# A helical minibinder against ribose 5-phosphate isomerase B

The target is ribose 5-phosphate isomerase B from an unclassified member of the Elusimicrobiota. The site is the exposed face of a helix and the loops beside it.

Target sequence: MNIAFGCDHAGYKLRDGIINFVESLGHRVIDYGTHSAASCDYTEIAGAVSGAVSSGEVQRGILMCGTGIGMSIAANKFRGVRAAVCWNREVAKLCAEHNNANILCLSARFSKPEDIQDMIEAWIKTPFSPEARHRQRVEKIGKLEEKMCKGRK

Starting binder, 91 residues: GNFHESLEGLSPRERRRVVARHRRYYRRQARKVQAILERLRRRIKAQKAKNKAAGDKSKAGKQRVEKLQKAWQKHIKIIAKVLTAAALARD

Here is the predicted structure of the unmutated complex.
């Protein structure tokens, strides 16, 4: 599948390793950078990745900043985006299985490269649960989002 | 806002046509900007490799990379807006 990737300066040094790993799993990466270690505004990068997921241009995205939290907050402003901050393999597996997370948000400062690979692999390879309770809750989140968007006018 | 207001008073068929045209337009614009980003990505990689191969750690070599990175950042702003508009193009 096509997977959008973006990071701020905190994730810059990890960028190539992540892209290469995702491609080794048989996926194509659309790389929105950053391409510099210099401080940068993560909100524009989050906007590109999240807009690509929200518009259906790509199916999934990966976002990285210092903690992953700022990326997650920005991404979740986009319709249809379900961004999850993950800090270990089990959380990454569960956010895919239970929450159908379509954007994985990672911490550059608090994650080891090996753990990042484990999280990405678990998130990519774990299918969304067929169980009704998980599917219904994701549908309810979508309905809540629709209600808030219609009410904004 | 303005896009969804432009759908008011249209029949279901008319709404589907306007939504499809709007989505198609912004997806086309996104592909144009994506092509520019891809060219910039290749140029940044090539310039960094050129600097490394020549052992060039000079200010001028760094400034060549920085110029390309600034152009890249400009187009990231554009594609984020275009993809957001494409995402808003729905019934």

At the start, binder helix 3 runs from target Y32 and H35 along the target helix spanning E44 to S55. Binder helix 2 adds polar contacts with target Y12, Y32, S55 and E57. All structures and effects here come from computation, with nothing measured experimentally. Mutations are always in the binder, and each round starts from the best design so far.

## Round 1: A30V/Q69N/W72Y/A80V

A30 has no steady contact, Q69 hydrogen-bonds to the backbone of target H35, W72 covers target Y32, G33 and H35, and A80 sits on target G47 and A48. Predicted affinity rises, and all four mutations are kept.

Y72 hydrogen-bonds to target H35 and the D31 backbone, V30 reaches target E57, and N69 makes little contact. V80 keeps the same partners, probably filling more of the space above these small residues. No single mutation can be given the credit.

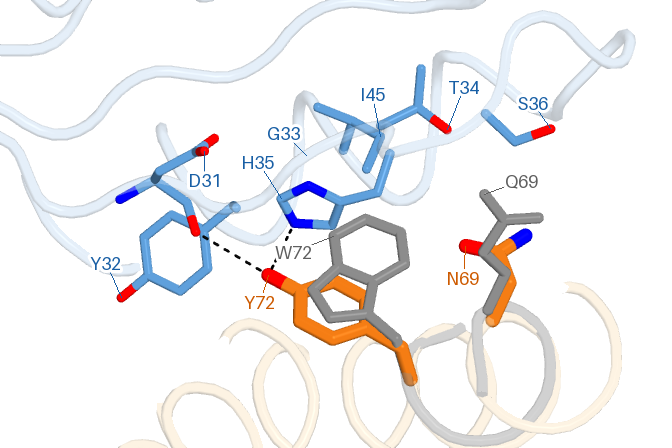
W72Y and Q69N near target D31, Y32 and H35, with old side chains in gray, new ones in orange and target residues in blue. In every panel, a dashed line is a polar contact in that particular model; the description keeps to bonds found in a majority of the models.

## Round 2: N69E/Y72F/I76F/T84I

N69 grazes target H35, Y72 bonds to target D31 and H35, I76 lies against target Y32 and E44, and T84 brushes target F78. The variant scores below the best design so far.

F76 adds target I45 and A48, and I84 meets target F78, but F72 retains only target H35, while binder L37 and K48 lose their contacts. The bulkier ring at 76 may be propping its neighbours away from the surface.

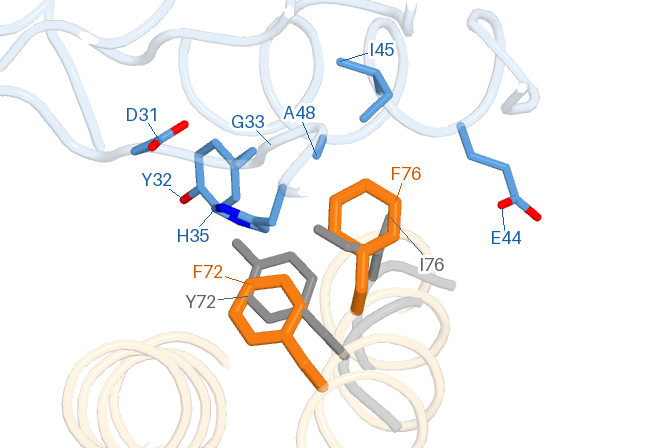
I76F and Y72F beside target Y32, H35, E44 and I45.

## Round 3: K48E/Y72N/V80I/L88I

K48 hydrogen-bonds to target Y12 and the H35 backbone, Y72 rests on target Y32 and H35, V80 covers target G47 and A48, and L88 just reaches target R79. Predicted affinity falls sharply.

The binder cannot be placed reliably, so there are no new contacts to read. Losing the ring at 72, reversing the charge at 48 and crowding at 80 are all plausible causes.

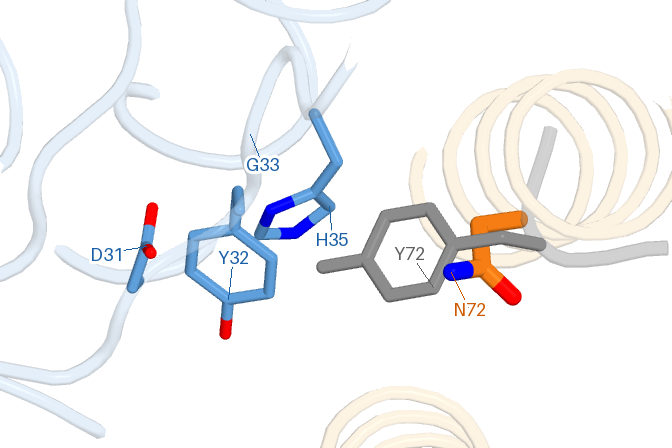
Y72N laid onto the earlier design's pose, with target D31, Y32, G33 and H35.

## Round 4: G1L/A87L

G1 has no lasting contact, whereas A87 sits against target S54 and S55. This pair is predicted to bind far worse, and no dependable binding mode emerges. A87L is the likelier culprit, since a leucine may not fit where a methyl group already meets the target helix.

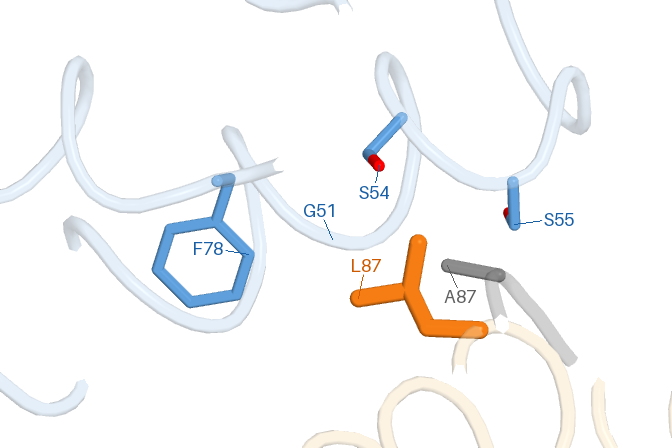
A87L with target G51, S54, S55 and F78.

## Round 5: R41N/K48M/D91E

R41 leans on target H35, K48 bonds to target Y12 and H35, and D91 skims target R79. The score is essentially unchanged, and the mutations are not kept.

N41 gains a hydrogen bond to target H35, M48 gives up the lysine's bonds, and E91 has no steady partner. Gain and loss may cancel.

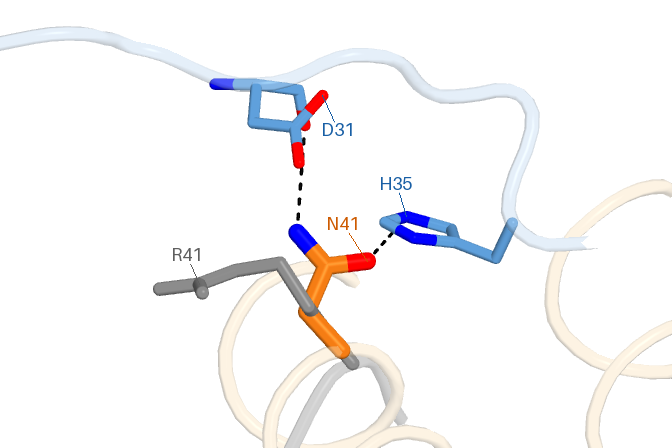
R41N beside target D31 and H35.

## Round 6: G1A/R90T

G1 is off the interface, while R90 bonds to the backbone of target S54 and lies along S55. The variant underperforms in silico. A1 remains free and T90 only brushes target R79, so threonine is probably too short to replace the arginine's contacts.

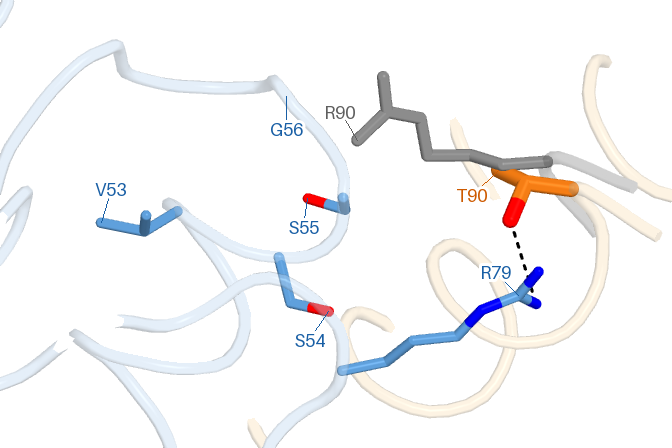
R90T near target S54, S55 and R79.

## Round 7: L37Y/A87N/R90N

L37 touches target Y32, and both A87 and R90 meet target S54 and S55. The result is far inferior by the score, with the binder's position uncertain. As in round 4, enlarging A87 may cause a clash, though the larger ring at 37 and shorter reach at 90 could contribute.

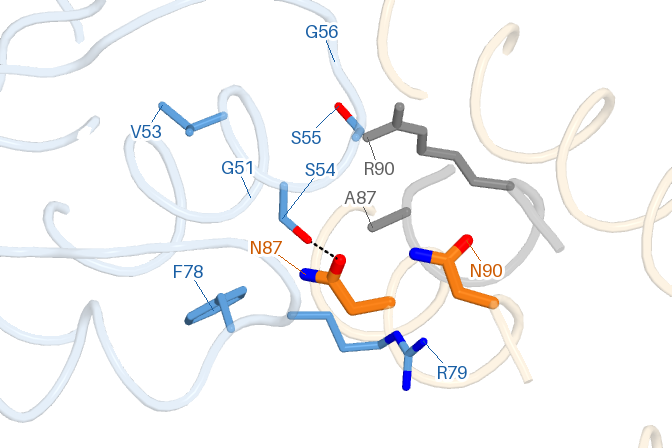
A87N and R90N with target S54, S55, F78 and R79.

## Round 8: I76L/T84I

I76 contacts target Y32 and E44, and T84 hardly reaches target F78. The pair outperforms the best design so far in silico and is carried forward.

L76 keeps the same partners, I84 packs against target F78, and binder V80 picks up target E44. Isoleucine should suit a phenyl ring better than polar threonine does, and leucine generally favors a helix. T84I was also in round 2, suggesting that its companions caused that decline.

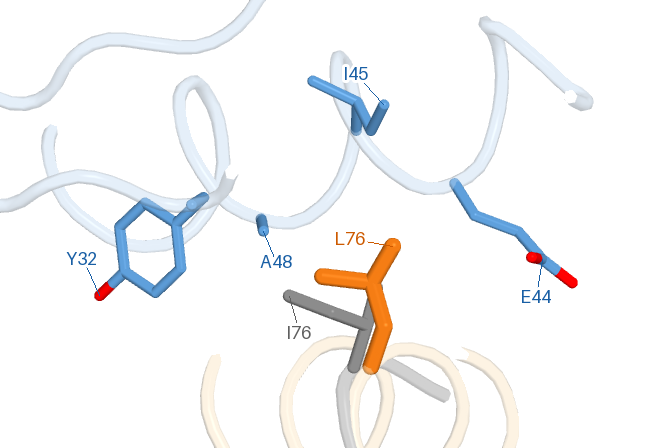
I76L among target Y32, E44, I45 and A48.

## Round 9: N2H/K48E/V80A

N2 has no steady partner, K48 bonds to target Y12 and H35, and V80 covers target E44, G47 and A48. Predicted affinity falls a long way.

H2 stays off the interface, and E48 and A80 make only glancing contact. Glutamate cannot donate a hydrogen bond to a backbone carbonyl, and alanine probably leaves a gap. Binder R27 also loses its salt bridge to target E57, and binder L37 leaves target Y32.

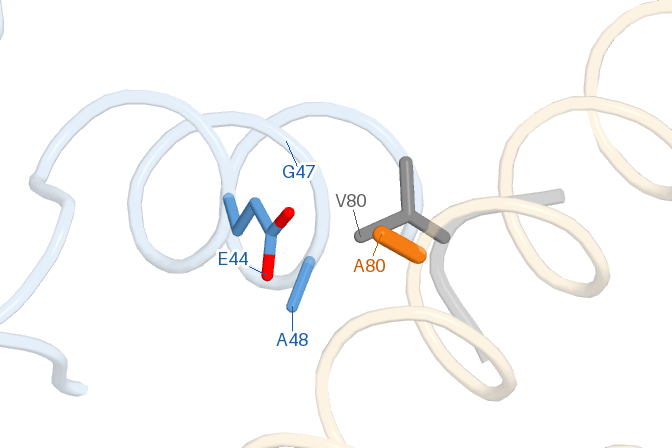
V80A over target E44, G47 and A48.

## Round 10: V30Q/I44V/V80I/L83V

V30 touches target E57, I44 touches target H35, and V80 and L83 together cover the target helix from E44 to A52. The variant scores far below the best design so far and yields no trustworthy complex.

Several packing residues change at once, obscuring the cause. V80I also accompanied the large drop in round 3, hinting that space there is limited.

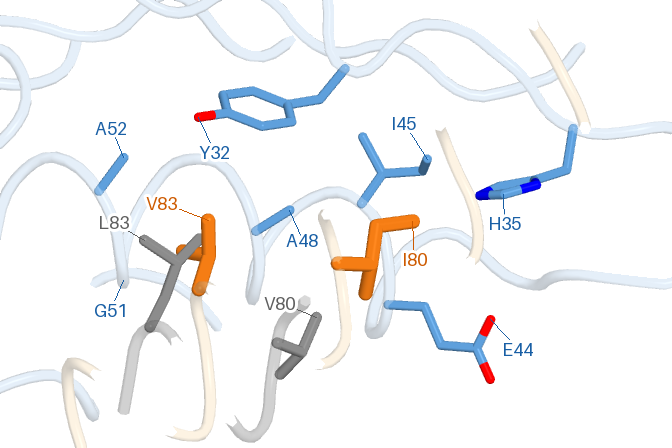
L83V and V80I with target E44, A48, G51 and A52.

## Round 11: R27A/A86K

R27 forms a salt bridge with target E57, and A86 lightly touches target S55. This design is predicted to bind better, and both mutations stay.

With A27 nearly out of contact, K86 takes over the salt bridge, lies against target S55 and E57, and bonds to the S55 backbone. Binder R23 bonds to that backbone too, while binder R90 shifts toward the like-charged target R79. Position 86 seems the better place for the positive charge, perhaps because it adds packing as well.

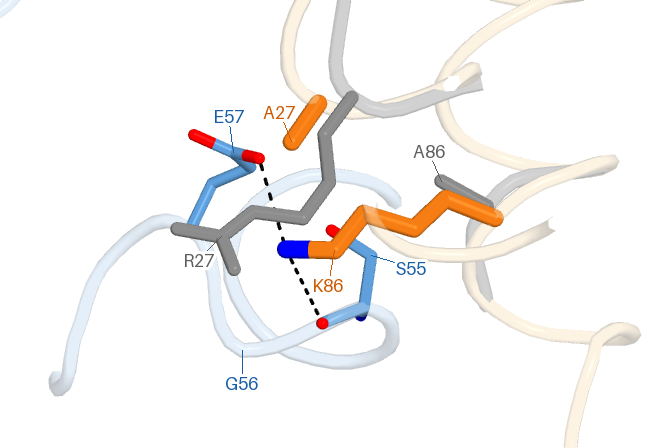
A86K and R27A around target S55, G56 and E57.

## Round 12: Q34K/L76A

Q34 hydrogen-bonds to target Y32, and L76 presses on target Y32 and E44. Predicted affinity falls steeply, and the binder has no well-defined placement. Both mutations alter partners of target Y32, so a cavity at 76, a lost hydrogen bond at 34, or both may be responsible.

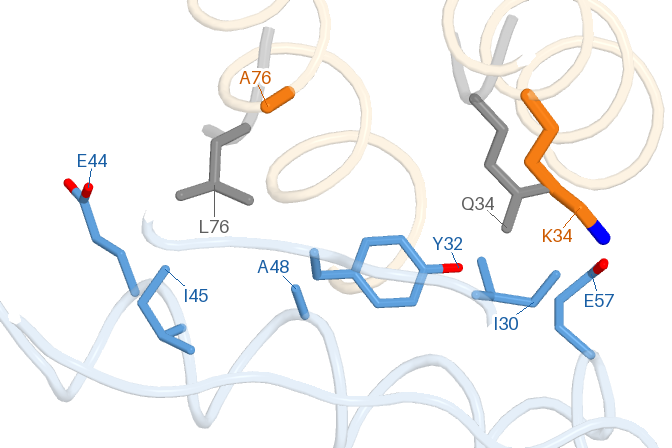
L76A and Q34K near target I30, Y32 and E44.

## Round 13: Q34M/K86Y

Q34 bonds to target Y32, while K86 engages target S55 and E57. The variant underperforms by a wide margin in silico.

M34 still touches target Y32 and Y86 touches target S55, but the hydrogen bonds and salt bridge at these positions are gone. Binder L37 and L83 also lose some packing. Bulk alone apparently cannot replace these polar interactions.

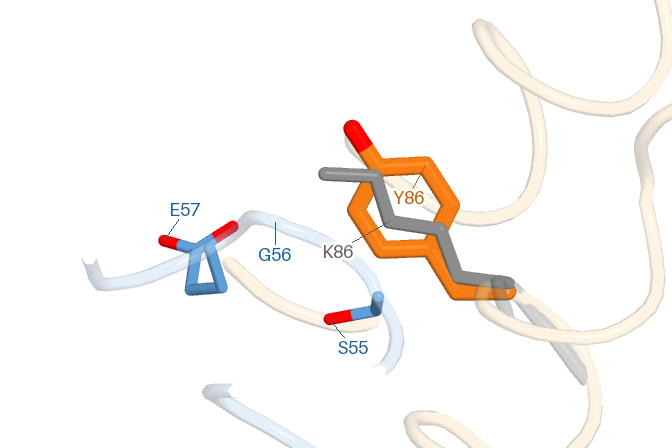
K86Y beside target S55, G56 and E57.

## Round 14: H22I/R41T/K48Q

H22 makes no steady contact, R41 now only grazes target D31, and K48 bonds to target Y12 and the H35 backbone. The combination is superior by the score and becomes the best design so far.

T41 both packs against and hydrogen-bonds to target H35, Q48 preserves the lysine's bonds with a neutral amide, and I22 stays clear. Binder Y72 gains a bond to the backbone of target G33, though binder K45 approaches the like-charged target R15. Unlike round 5, the gain at 41 costs no bonds at 48, which may explain the difference.

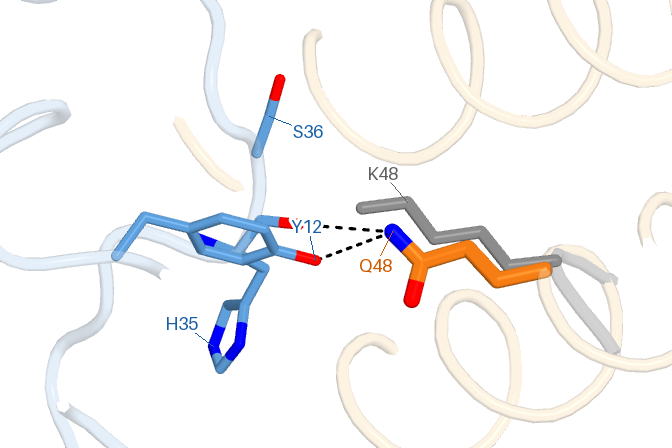
K48Q with target Y12, H35 and S36.

## Round 15: K45Y/Q48F/Y72M/L76H

K45 lies near target R15, Q48 bonds to target Y12 and H35, Y72 grips the target's D31 to H35 segment, and L76 contacts target Y32, E44 and I45. The variant is predicted to bind much worse.

Y45 bonds to target R15 and D16, and H76 to the backbone of target Y32. However, H76 leaves target E44 and I45, M72 keeps only target H35, and F48 scarcely touches anything. The new bonds apparently cannot repay the lost contacts.

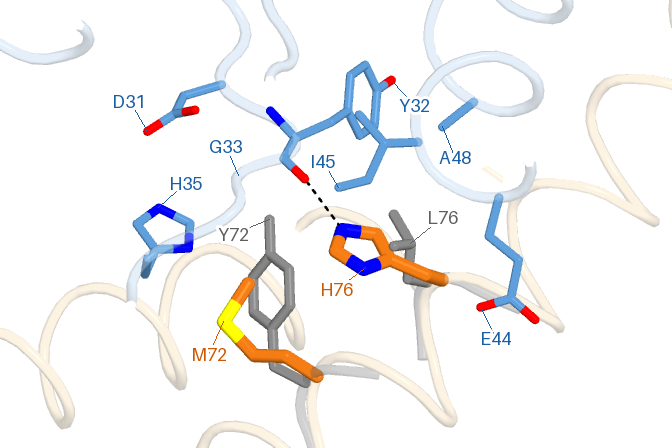
Y72M and L76H with target Y32, H35, E44 and I45.

## Round 16: Y72M/I79V

Y72 and I79 both rest on target Y32, with Y72 also bonding to target H35 and the nearby backbone. Predicted affinity falls. M72 again holds only target H35, and the shorter V79 only skims target Y32, so weaker packing around that tyrosine is a likely cause.

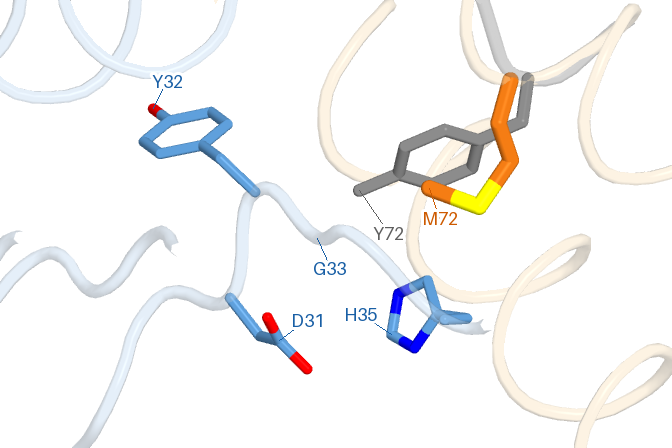
Y72M against target D31, Y32, G33 and H35.

## Round 17: Y72F/I84Y

Y72 hydrogen-bonds to target H35 and the D31 to G33 backbone, and I84 sits on target F78. The variant scores about level with the best design so far and is not adopted.

F72 packs against target Y32, G33 and H35 without hydrogen bonds, and Y84 only brushes target F78. This suggests that the ring at 72 matters more than its hydroxyl, although Y72F is not tested alone.

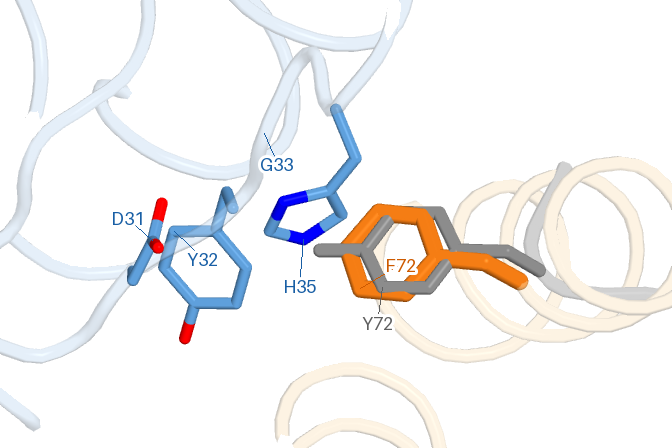
Y72F beside target D31, Y32, G33 and H35.

## Round 18: L37F/I44Q/L76I/R90F

L37 touches target Y32, I44 touches target H35, L76 meets target Y32, E44 and I45, and R90 lies against target R79. The variant is greatly inferior by the score, and its docking is unresolved.

Earlier designs accommodate isoleucine at 76, so suspicion falls more on crowding at 37 or the changes at 44 and 90, but there are no contacts to settle it.

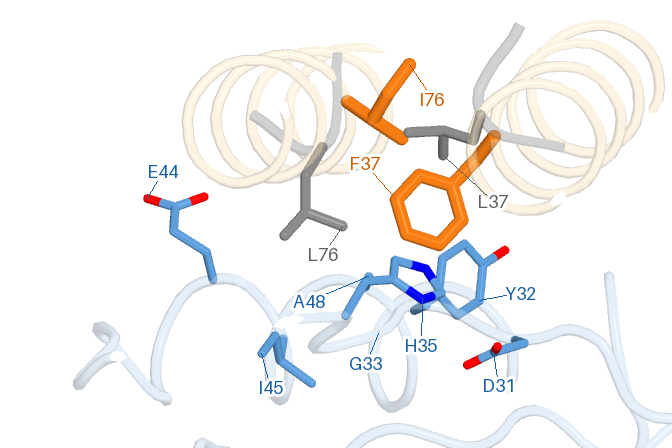
L76I and L37F laid onto the earlier design's pose, with target Y32, H35, E44 and I45.

## The resulting design

The overall best is the design from round 14. It carries H22I/R27A/A30V/R41T/K48Q/Q69N/W72Y/I76L/A80V/T84I/A86K, scores far above the starting binder, and has a confidently predicted interface.

Final sequence: GNFHESLEGLSPRERRRVVARIRRYYARQVRKVQAILERLTRRIKAQQAKNKAAGDKSKAGKQRVEKLNKAYQKHLKIIVKVLIAKALARD

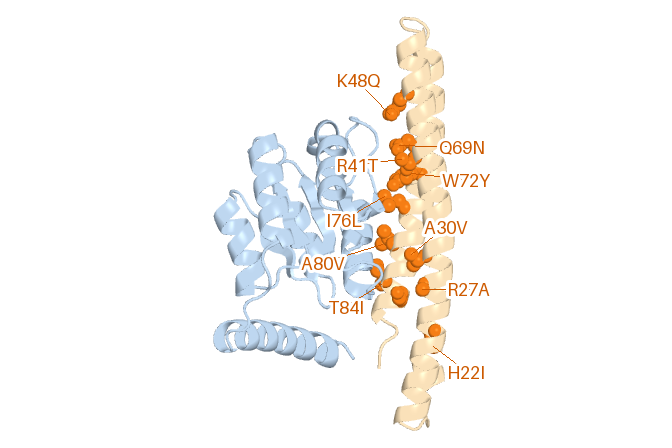
The whole final complex, with the target in pale blue, the binder in pale orange and side chains that differ from the start as orange spheres.

## What this target wants

Because the mutations come in groups, preferences at single positions are inferences. The predictions favor a binder that surrounds target Y32 and H35, using an aromatic ring at 72, aliphatic side chains at 37, 44, 76 and 79, and hydrogen bonds from Q34, T41 and Q48.

Along the target helix they favor closely sized nonpolar residues: binder V80 over target G47 and A48, binder L83 over target G51 and A52, and binder A87 against target S54 and S55. At the edges, the best-scoring design sets I84 against target F78, pairs K86 with target E57, and keeps a long arginine at 90.

The predictions argue against enlarging binder positions 37 or 87, moving away from valine at 80, placing glutamate at 48, removing the ring at 72, putting a tiny, polar or aromatic residue at 76, or trading the polar contacts at 34 and 86 for bulk.